# Changing an antibody Fv at its interface with a HicB antitoxin

The starting design is an antibody Fv modelled against a HicB family antitoxin from a bacterial type II toxin-antitoxin system. Its long CDR-H3 lies along a target helix, while the light chain covers the neighboring strands and an acidic loop. All structures and binding effects here are computed, not measured.

Target sequence: MLYRIPLVFTPQPEGGYTVTSPVLPELITEGDTLEEANANVRDALDAVLELYAEQRRPLPAGIAVPAQGEVVWSDSLVPCR

Starting design: VH: QVQLVQSGAEVKKPGSSVKVSCKASGGTFNNNPISWVRQAPGQGLEWMGWIVPSDGETNYAQKFQGRVIITADESSNTAYMELNSLKSEDTAVYYCAKKVLKYTASGGGVSTNMKVIWGQGTMVTVSS VL: DIVLTQTPLSLPVSLGDQASISCRSSQSQPDSYGNSQLHWYLQKPGQSPKLLIYKASNRASGVPDRFSGSGSGTDFTLKISRVEAEDLGVYFCSQKNPGARYTFGAGTKLELK

Residues are numbered sequentially along each chain, without an antibody numbering scheme. Heavy-chain Lys99 forms salt bridges with target Asp32 and Glu36, light-chain Lys96 with Asp32, and light-chain Lys55 with Glu30. Each step is compared with the working design, the best one so far.

## CDR-H2, CDR-H3 and the target helix

Against the target, heavy-chain p.Asp55Tyr makes for about the same predicted binding. The aspartate sits near the like charge of target Glu35, whereas tyrosine packs against Glu35 and Pro79. The repulsion presumably costs little, and the change is not kept.

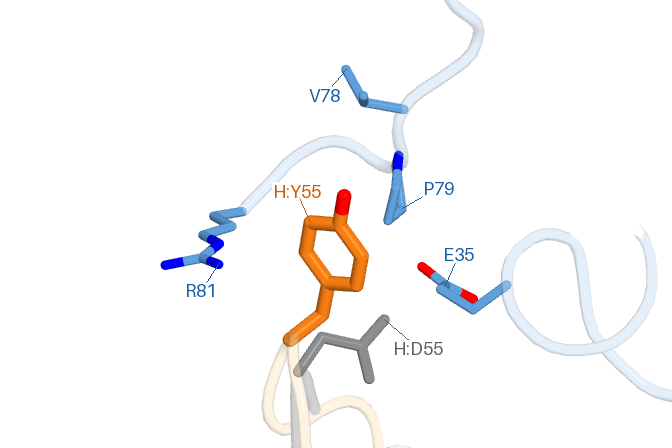
Heavy-chain p.Asp55Tyr near target Glu35 and Pro79, with the old side chain gray, the new one orange and target residues blue. These views use one predicted model apiece and draw its polar contacts as dashes; the description keeps to bonds found in a majority of the models.

The predicted outcome of heavy-chain p.Val110Asn is a large loss in engagement of the target. Valine rests on a hydrophobic patch of target Ala47, Val48 and Leu51, and the variant cannot be placed reliably. A polar amide would probably give up water there without finding hydrogen-bond partners. Valine stays.

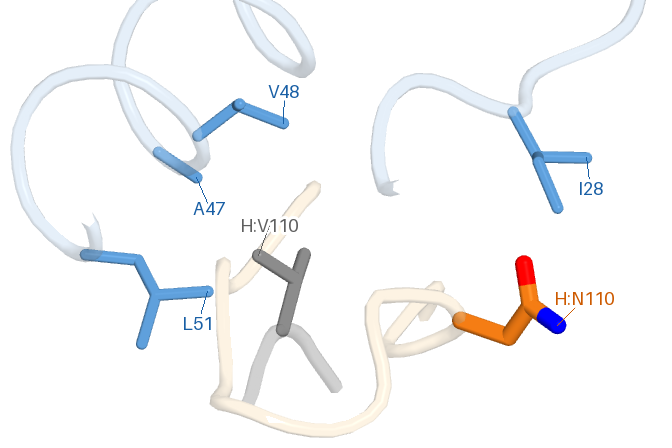
Heavy-chain p.Val110Asn, laid onto the earlier pose, with target Ala47, Val48 and Leu51.

## CDR-H3 and CDR-L3 across the middle of the site

When heavy-chain p.Asn31Thr + p.Tyr103Leu enters the working design, predicted binding is weakened. Asn31 touches target Ala39. Tyr103 spans strand and helix, hydrogen-bonding to target Thr29, packing against Thr29, Asp43 and Ala44, and bonding to Asp43 through the backbone. Leucine cannot supply a side-chain hydrogen bond, but the variant's pose is uncertain and either change could be responsible. Both are dropped.

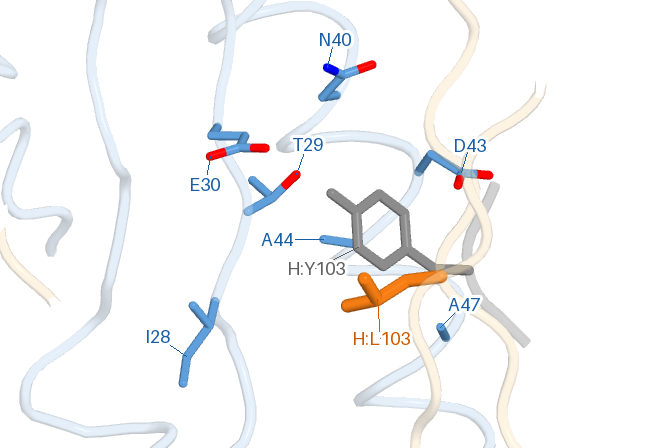
Heavy-chain p.Tyr103Leu with target Thr29, Asp43 and Ala44.

Heavy-chain p.Leu101Gln + light-chain p.Ala100Pro is roughly binding-neutral in the model. Leu101 packs against target Glu30, while glutamine only grazes the area. Proline keeps alanine's contacts with target Gly15 and Asp32 but, lacking an amide hydrogen, loses the backbone bond to Glu14. Light-chain Lys96 gains a salt bridge to Glu14 and heavy-chain Tyr103 reaches Asn40, which may compensate. The working design stands.

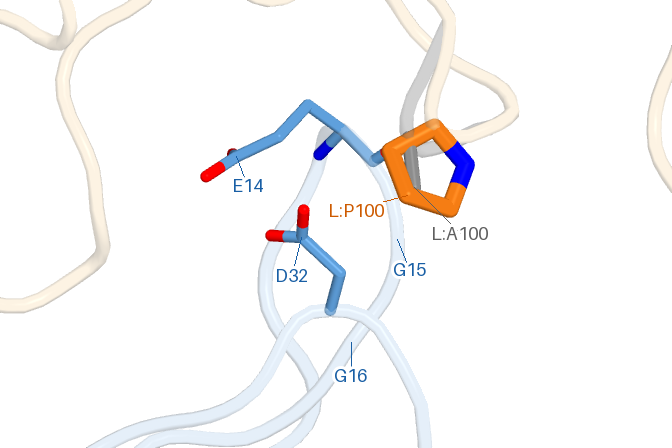
Light-chain p.Ala100Pro with target Glu14, Gly15 and Asp32.

With heavy-chain p.Gly108His + light-chain p.Ala100Glu, computed binding goes down. Gly108 makes a backbone hydrogen bond to target Gln55, and Ala100 fits between target Glu14 and Asp32. No dependable pose emerges. Histidine could distort a turn that relies on glycine, or glutamate could be repelled by its acidic neighbors. Neither is retained.

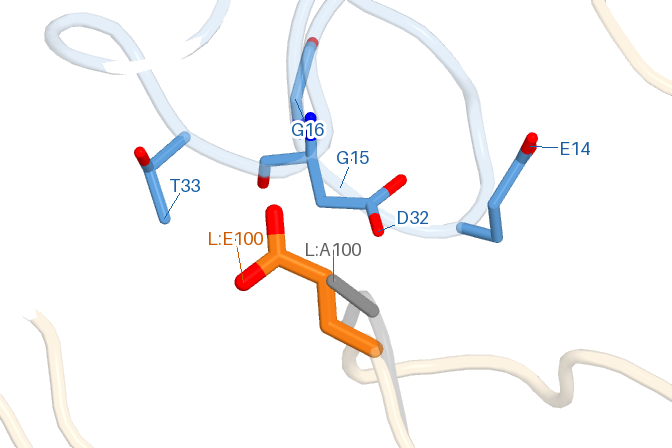
Light-chain p.Ala100Glu with target Glu14, Gly15 and Asp32.

Evaluated together, heavy-chain p.Tyr103Asn + light-chain p.Lys96Leu hurts predicted binding badly. Leucine cannot reproduce the lysine's salt bridge to target Asp32 or its hydrogen bond to the Gly15 backbone. Asparagine is polar but lacks the ring that lies against Thr29, Asp43 and Ala44. Both losses may matter, though the variant's placement is unresolved, and the pair is discarded.

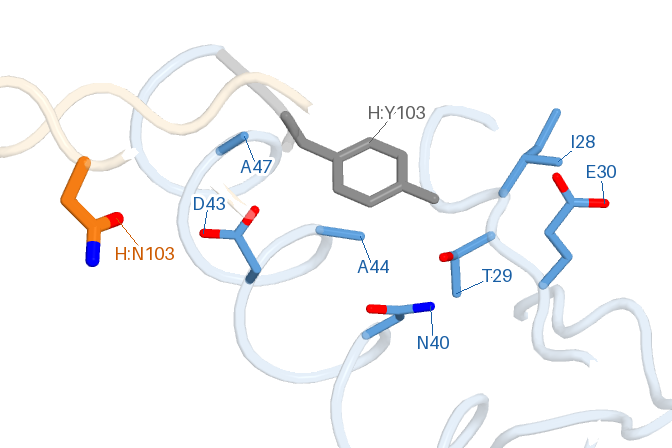
Heavy-chain p.Tyr103Asn, laid onto the earlier pose, with target Thr29, Asp43 and Ala44.

Heavy-chain p.Lys99Arg + p.Tyr103Leu makes for a much worse predicted binder and is set aside. Arginine preserves the charge that pairs with target Asp32 and Glu36, but its broad tip may not fit as lysine does. The ring at 103 is also gone. With no trustworthy pose, the two effects cannot be separated.

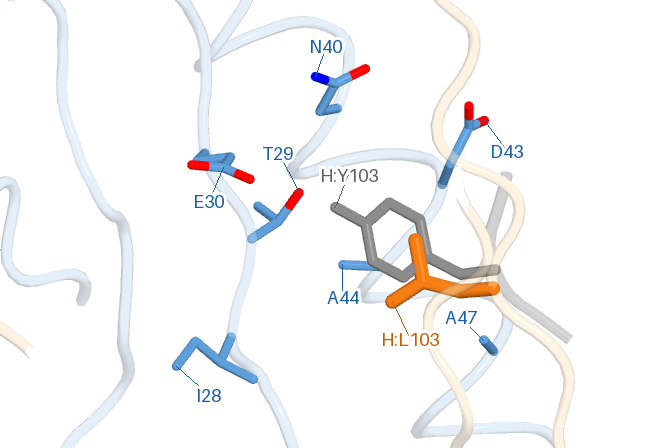
Heavy-chain p.Tyr103Leu with target Thr29, Asn40 and Asp43.

The computed outcome of heavy-chain p.Tyr103Ile + light-chain p.Ala100Asn is a loss of engagement. Isoleucine offers target Thr29 no side-chain hydrogen bond, and asparagine may crowd the space alanine occupies beside Gly15 and Asp32. These remain guesses because the pose is unsettled. The working design is unchanged.

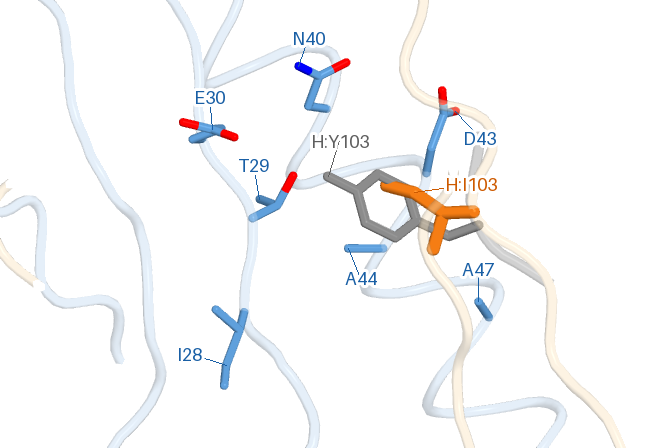
Heavy-chain p.Tyr103Ile with target Thr29, Asp43 and Ala44.

## CDR-H3 and the light-chain side of the site

When heavy-chain p.Ala105Ile + light-chain p.Gln37Phe is introduced, predicted binding is left essentially unchanged. Isoleucine extends alanine's packing on target Glu50 and Leu51 to Glu54. Phenylalanine trades glutamine's hydrogen bond to target Glu30 for packing against Gln12, Glu14 and Glu30. Light-chain Lys96 gains a bond to Gln12, but heavy-chain Leu101 leaves Glu30 and Tyr103 loses its backbone bond to Asp43. Gains and losses seem to cancel, and the pair is not adopted.

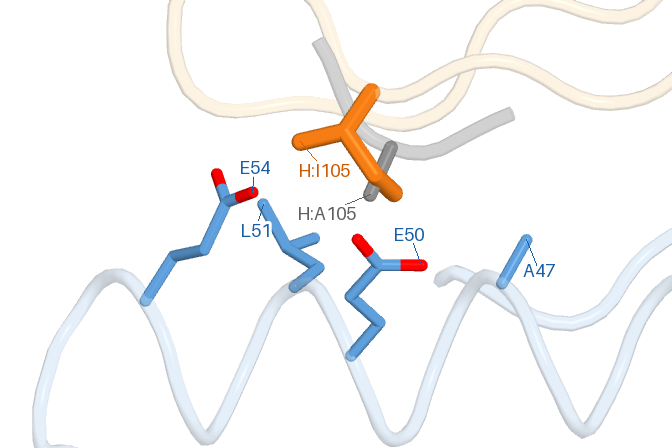
Heavy-chain p.Ala105Ile with target Glu50, Leu51 and Glu54.

Heavy-chain p.Tyr103Leu + light-chain p.Tyr102Leu is a large predicted loss for binding. The light-chain tyrosine both packs against target Asp32 and hydrogen-bonds to it, much as the heavy-chain one does with Thr29. Leucines can pack but cannot replace those bonds, a plausible explanation in the absence of a reliable pose. Both tyrosines stay.

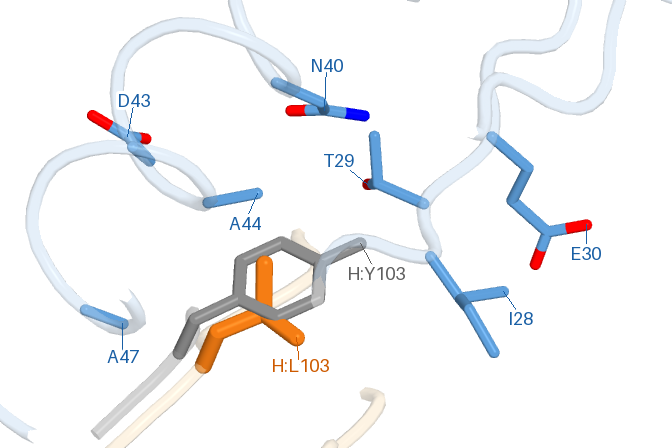
Heavy-chain p.Tyr103Leu with target Thr29, Glu30 and Ala44.

Modelled binding falls with heavy-chain p.Tyr103Gly + light-chain p.Gln29Asn. Glycine removes the whole side chain lying between target strand and helix, and asparagine shortens one that rests on target Glu14. Lost packing is a likely cause, but the variant's position is uncertain and neither change is isolated. The pair is rejected.

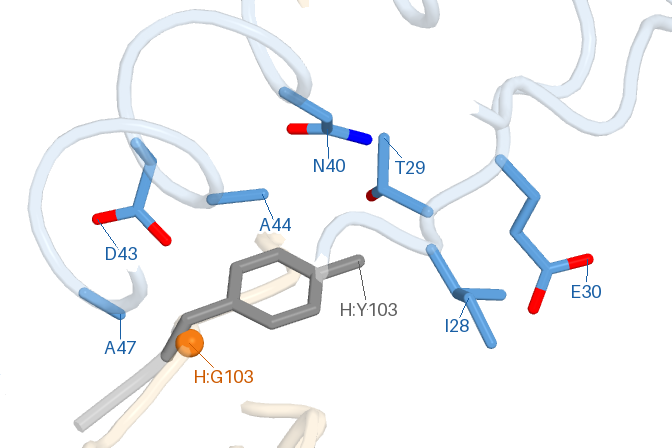
Heavy-chain p.Tyr103Gly with target Thr29, Asp43 and Ala44.

On evaluation, heavy-chain p.Tyr103Arg + p.Thr104Leu greatly hurts computed binding. Arginine might seem suited to target Asp43, yet a long, flexible chain may substitute poorly for a flat ring. Thr104 only brushes target Ala47, so its contacts explain little. The model finds no convincing pose, and neither change carries forward.

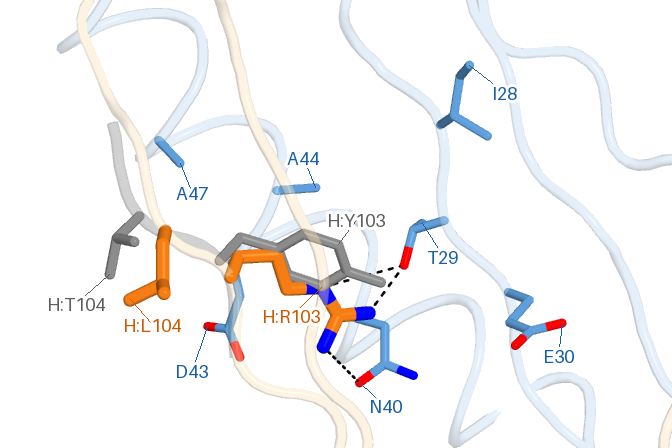
Heavy-chain p.Tyr103Arg + p.Thr104Leu with target Thr29, Asp43 and Ala47.

Light-chain p.Gln29Phe makes for a far worse predicted binder. Glutamine's packing against target Glu14 seems too modest to account for so large an effect, and the variant cannot be confidently positioned. A bulky ring may disturb CDR-L1 or sit poorly beside the acidic loop. Glutamine remains.

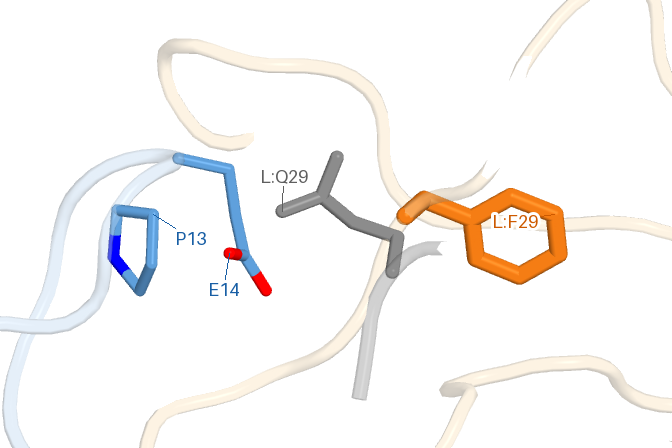
Light-chain p.Gln29Phe with target Pro13 and Glu14.

The predicted outcome of heavy-chain p.Leu101Asn + p.Tyr103Ile is a severe loss of engagement. The pair replaces leucine's packing on target Glu30 and tyrosine's ring and hydroxyl at Thr29, leaving no credible pose. Glutamine at 101 is tolerated in an earlier pair, so suspicion leans toward 103, though asparagine may behave differently. Both changes are dropped.

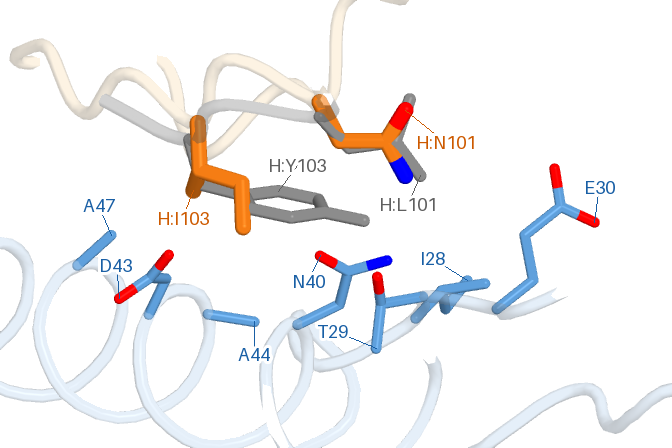
Heavy-chain p.Leu101Asn + p.Tyr103Ile with target Thr29, Glu30 and Asp43.

## CDR-H1, the light-chain loops and CDR-H3

When heavy-chain p.Asn31Tyr + light-chain p.Tyr33Leu is introduced, predicted binding is improved. The new tyrosine keeps the contact with target Ala39 and adds Glu35. The leucine retains target Thr18 but gives up Thr20 and Ile28. Broader helix coverage may help, or a smaller residue may let CDR-L1 settle better. Neither change can be credited alone, and both enter the working design.

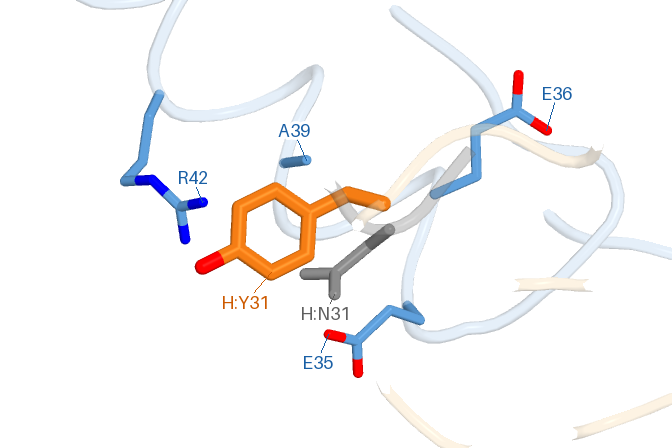
Heavy-chain p.Asn31Tyr with target Glu35, Glu36 and Ala39.

Light-chain p.Pro98Arg + p.Ala100Ser is a predicted gain for binding, and both changes are kept. Serine preserves the backbone bond to target Glu14 and the packing on Asp32, leaves Gly15, and adds hydrogen bonds to the backbones of Gly16 and Asp32. A small hydroxyl plausibly suits this tight, polar spot. Arginine, like proline, only skims target Pro13 and Glu14, although its charge could help at a distance.

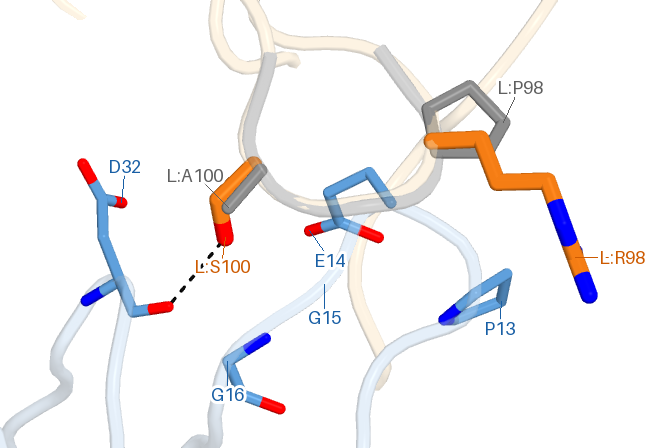
Light-chain p.Pro98Arg + p.Ala100Ser with target Pro13, Glu14, Gly16 and Asp32.

With heavy-chain p.Tyr103His, computed binding goes up. Histidine retains the hydrogen bond to target Thr29 and the packing on Thr29, Asp43 and Ala44. It adds packing on Asn40 and a side-chain bond to Asp43, and restores the backbone bond to Asp43 that the working design has lost. Nearby, heavy-chain Lys102 gains a salt bridge to Asp43, Gly108 regains its bond to Gln55, and Leu101 shifts from Glu30 to Asn40.

This change is made alone, so it earns the credit and is kept. A compact ring with two nitrogens appears able to link strand and helix while staying flat, a combination that leucine, isoleucine, asparagine, glycine and arginine all lack.

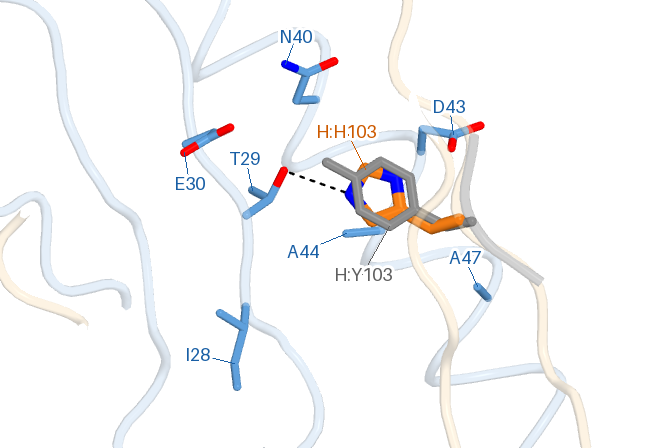
Heavy-chain p.Tyr103His with target Thr29, Asn40, Asp43 and Ala44.

Evaluated as a pair, heavy-chain p.Tyr31Lys + p.Gly109Trp neither clearly helps nor hurts predicted binding. At this stage Tyr31 makes a backbone bond with target Glu36 and packs on Ala39, and lysine does the same without forming a salt bridge. Tryptophan, like glycine, scarcely reaches target Leu51, while heavy-chain Ser54 loses a hydrogen bond to Glu35. The new charge and bulk apparently go unused, and the pair is not kept.

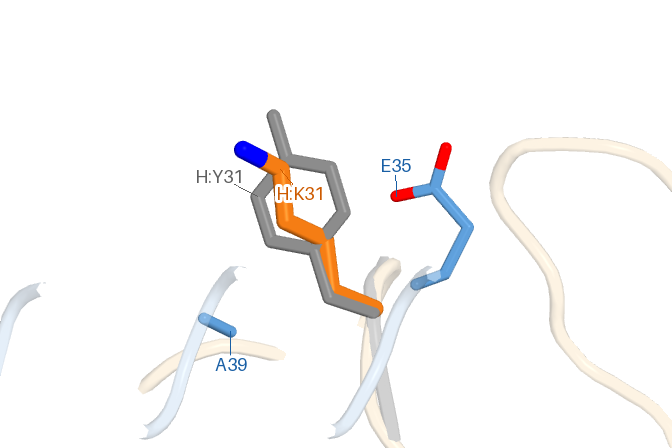
Heavy-chain p.Tyr31Lys with target Glu35 and Ala39.

## The whole interface

The best design carries heavy-chain p.Asn31Tyr + p.Tyr103His and light-chain p.Tyr33Leu + p.Pro98Arg + p.Ala100Ser. It is predicted to bind far better than the starting design, and its interface is modelled with confidence.

Final design: VH: QVQLVQSGAEVKKPGSSVKVSCKASGGTFNYNPISWVRQAPGQGLEWMGWIVPSDGETNYAQKFQGRVIITADESSNTAYMELNSLKSEDTAVYYCAKKVLKHTASGGGVSTNMKVIWGQGTMVTVSS VL: DIVLTQTPLSLPVSLGDQASISCRSSQSQPDSLGNSQLHWYLQKPGQSPKLLIYKASNRASGVPDRFSGSGSGTDFTLKISRVEAEDLGVYFCSQKNRGSRYTFGAGTKLELK

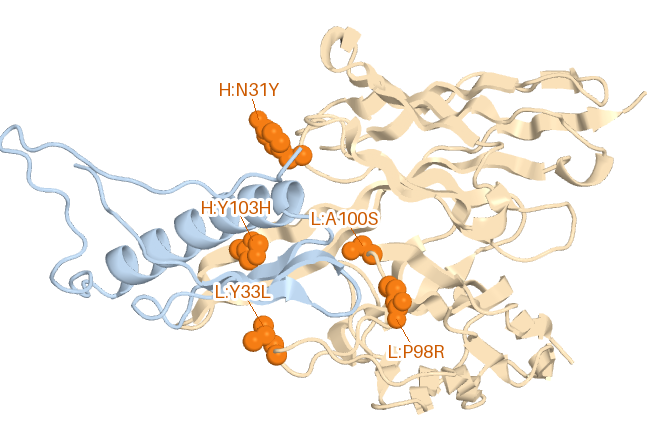
The final complex, with the target pale blue, the binder pale orange and side chains that differ from the start as orange spheres.

The predictions favor a binder that combines nonpolar packing with well-placed polar groups. The clearest preferences come from single changes: histidine at heavy-chain 103 between target Thr29 and Asp43, valine over asparagine at heavy-chain 110 against Ala47, Val48 and Leu51, and glutamine over phenylalanine at light-chain 29.

The acidic middle of the site appears to want positive charges and hydrogen-bond donors. Heavy-chain Lys99 and Lys102 and light-chain Lys55, Lys96 and Tyr102 supply them to target Glu30, Asp32, Glu36 and Asp43. Paired changes also support a small residue such as serine at light-chain 100, and the combination of heavy-chain Tyr31 with light-chain Leu33.

The predictions argue against a polar amide on the hydrophobic patch and, less directly, against losing the polar ring at heavy-chain 103, replacing the partners of Asp32, or putting glutamate beside it. Larger side chains at heavy-chain 55, 105 and 109 bring no predicted gain in the variants tried, so extra bulk alone is not favored.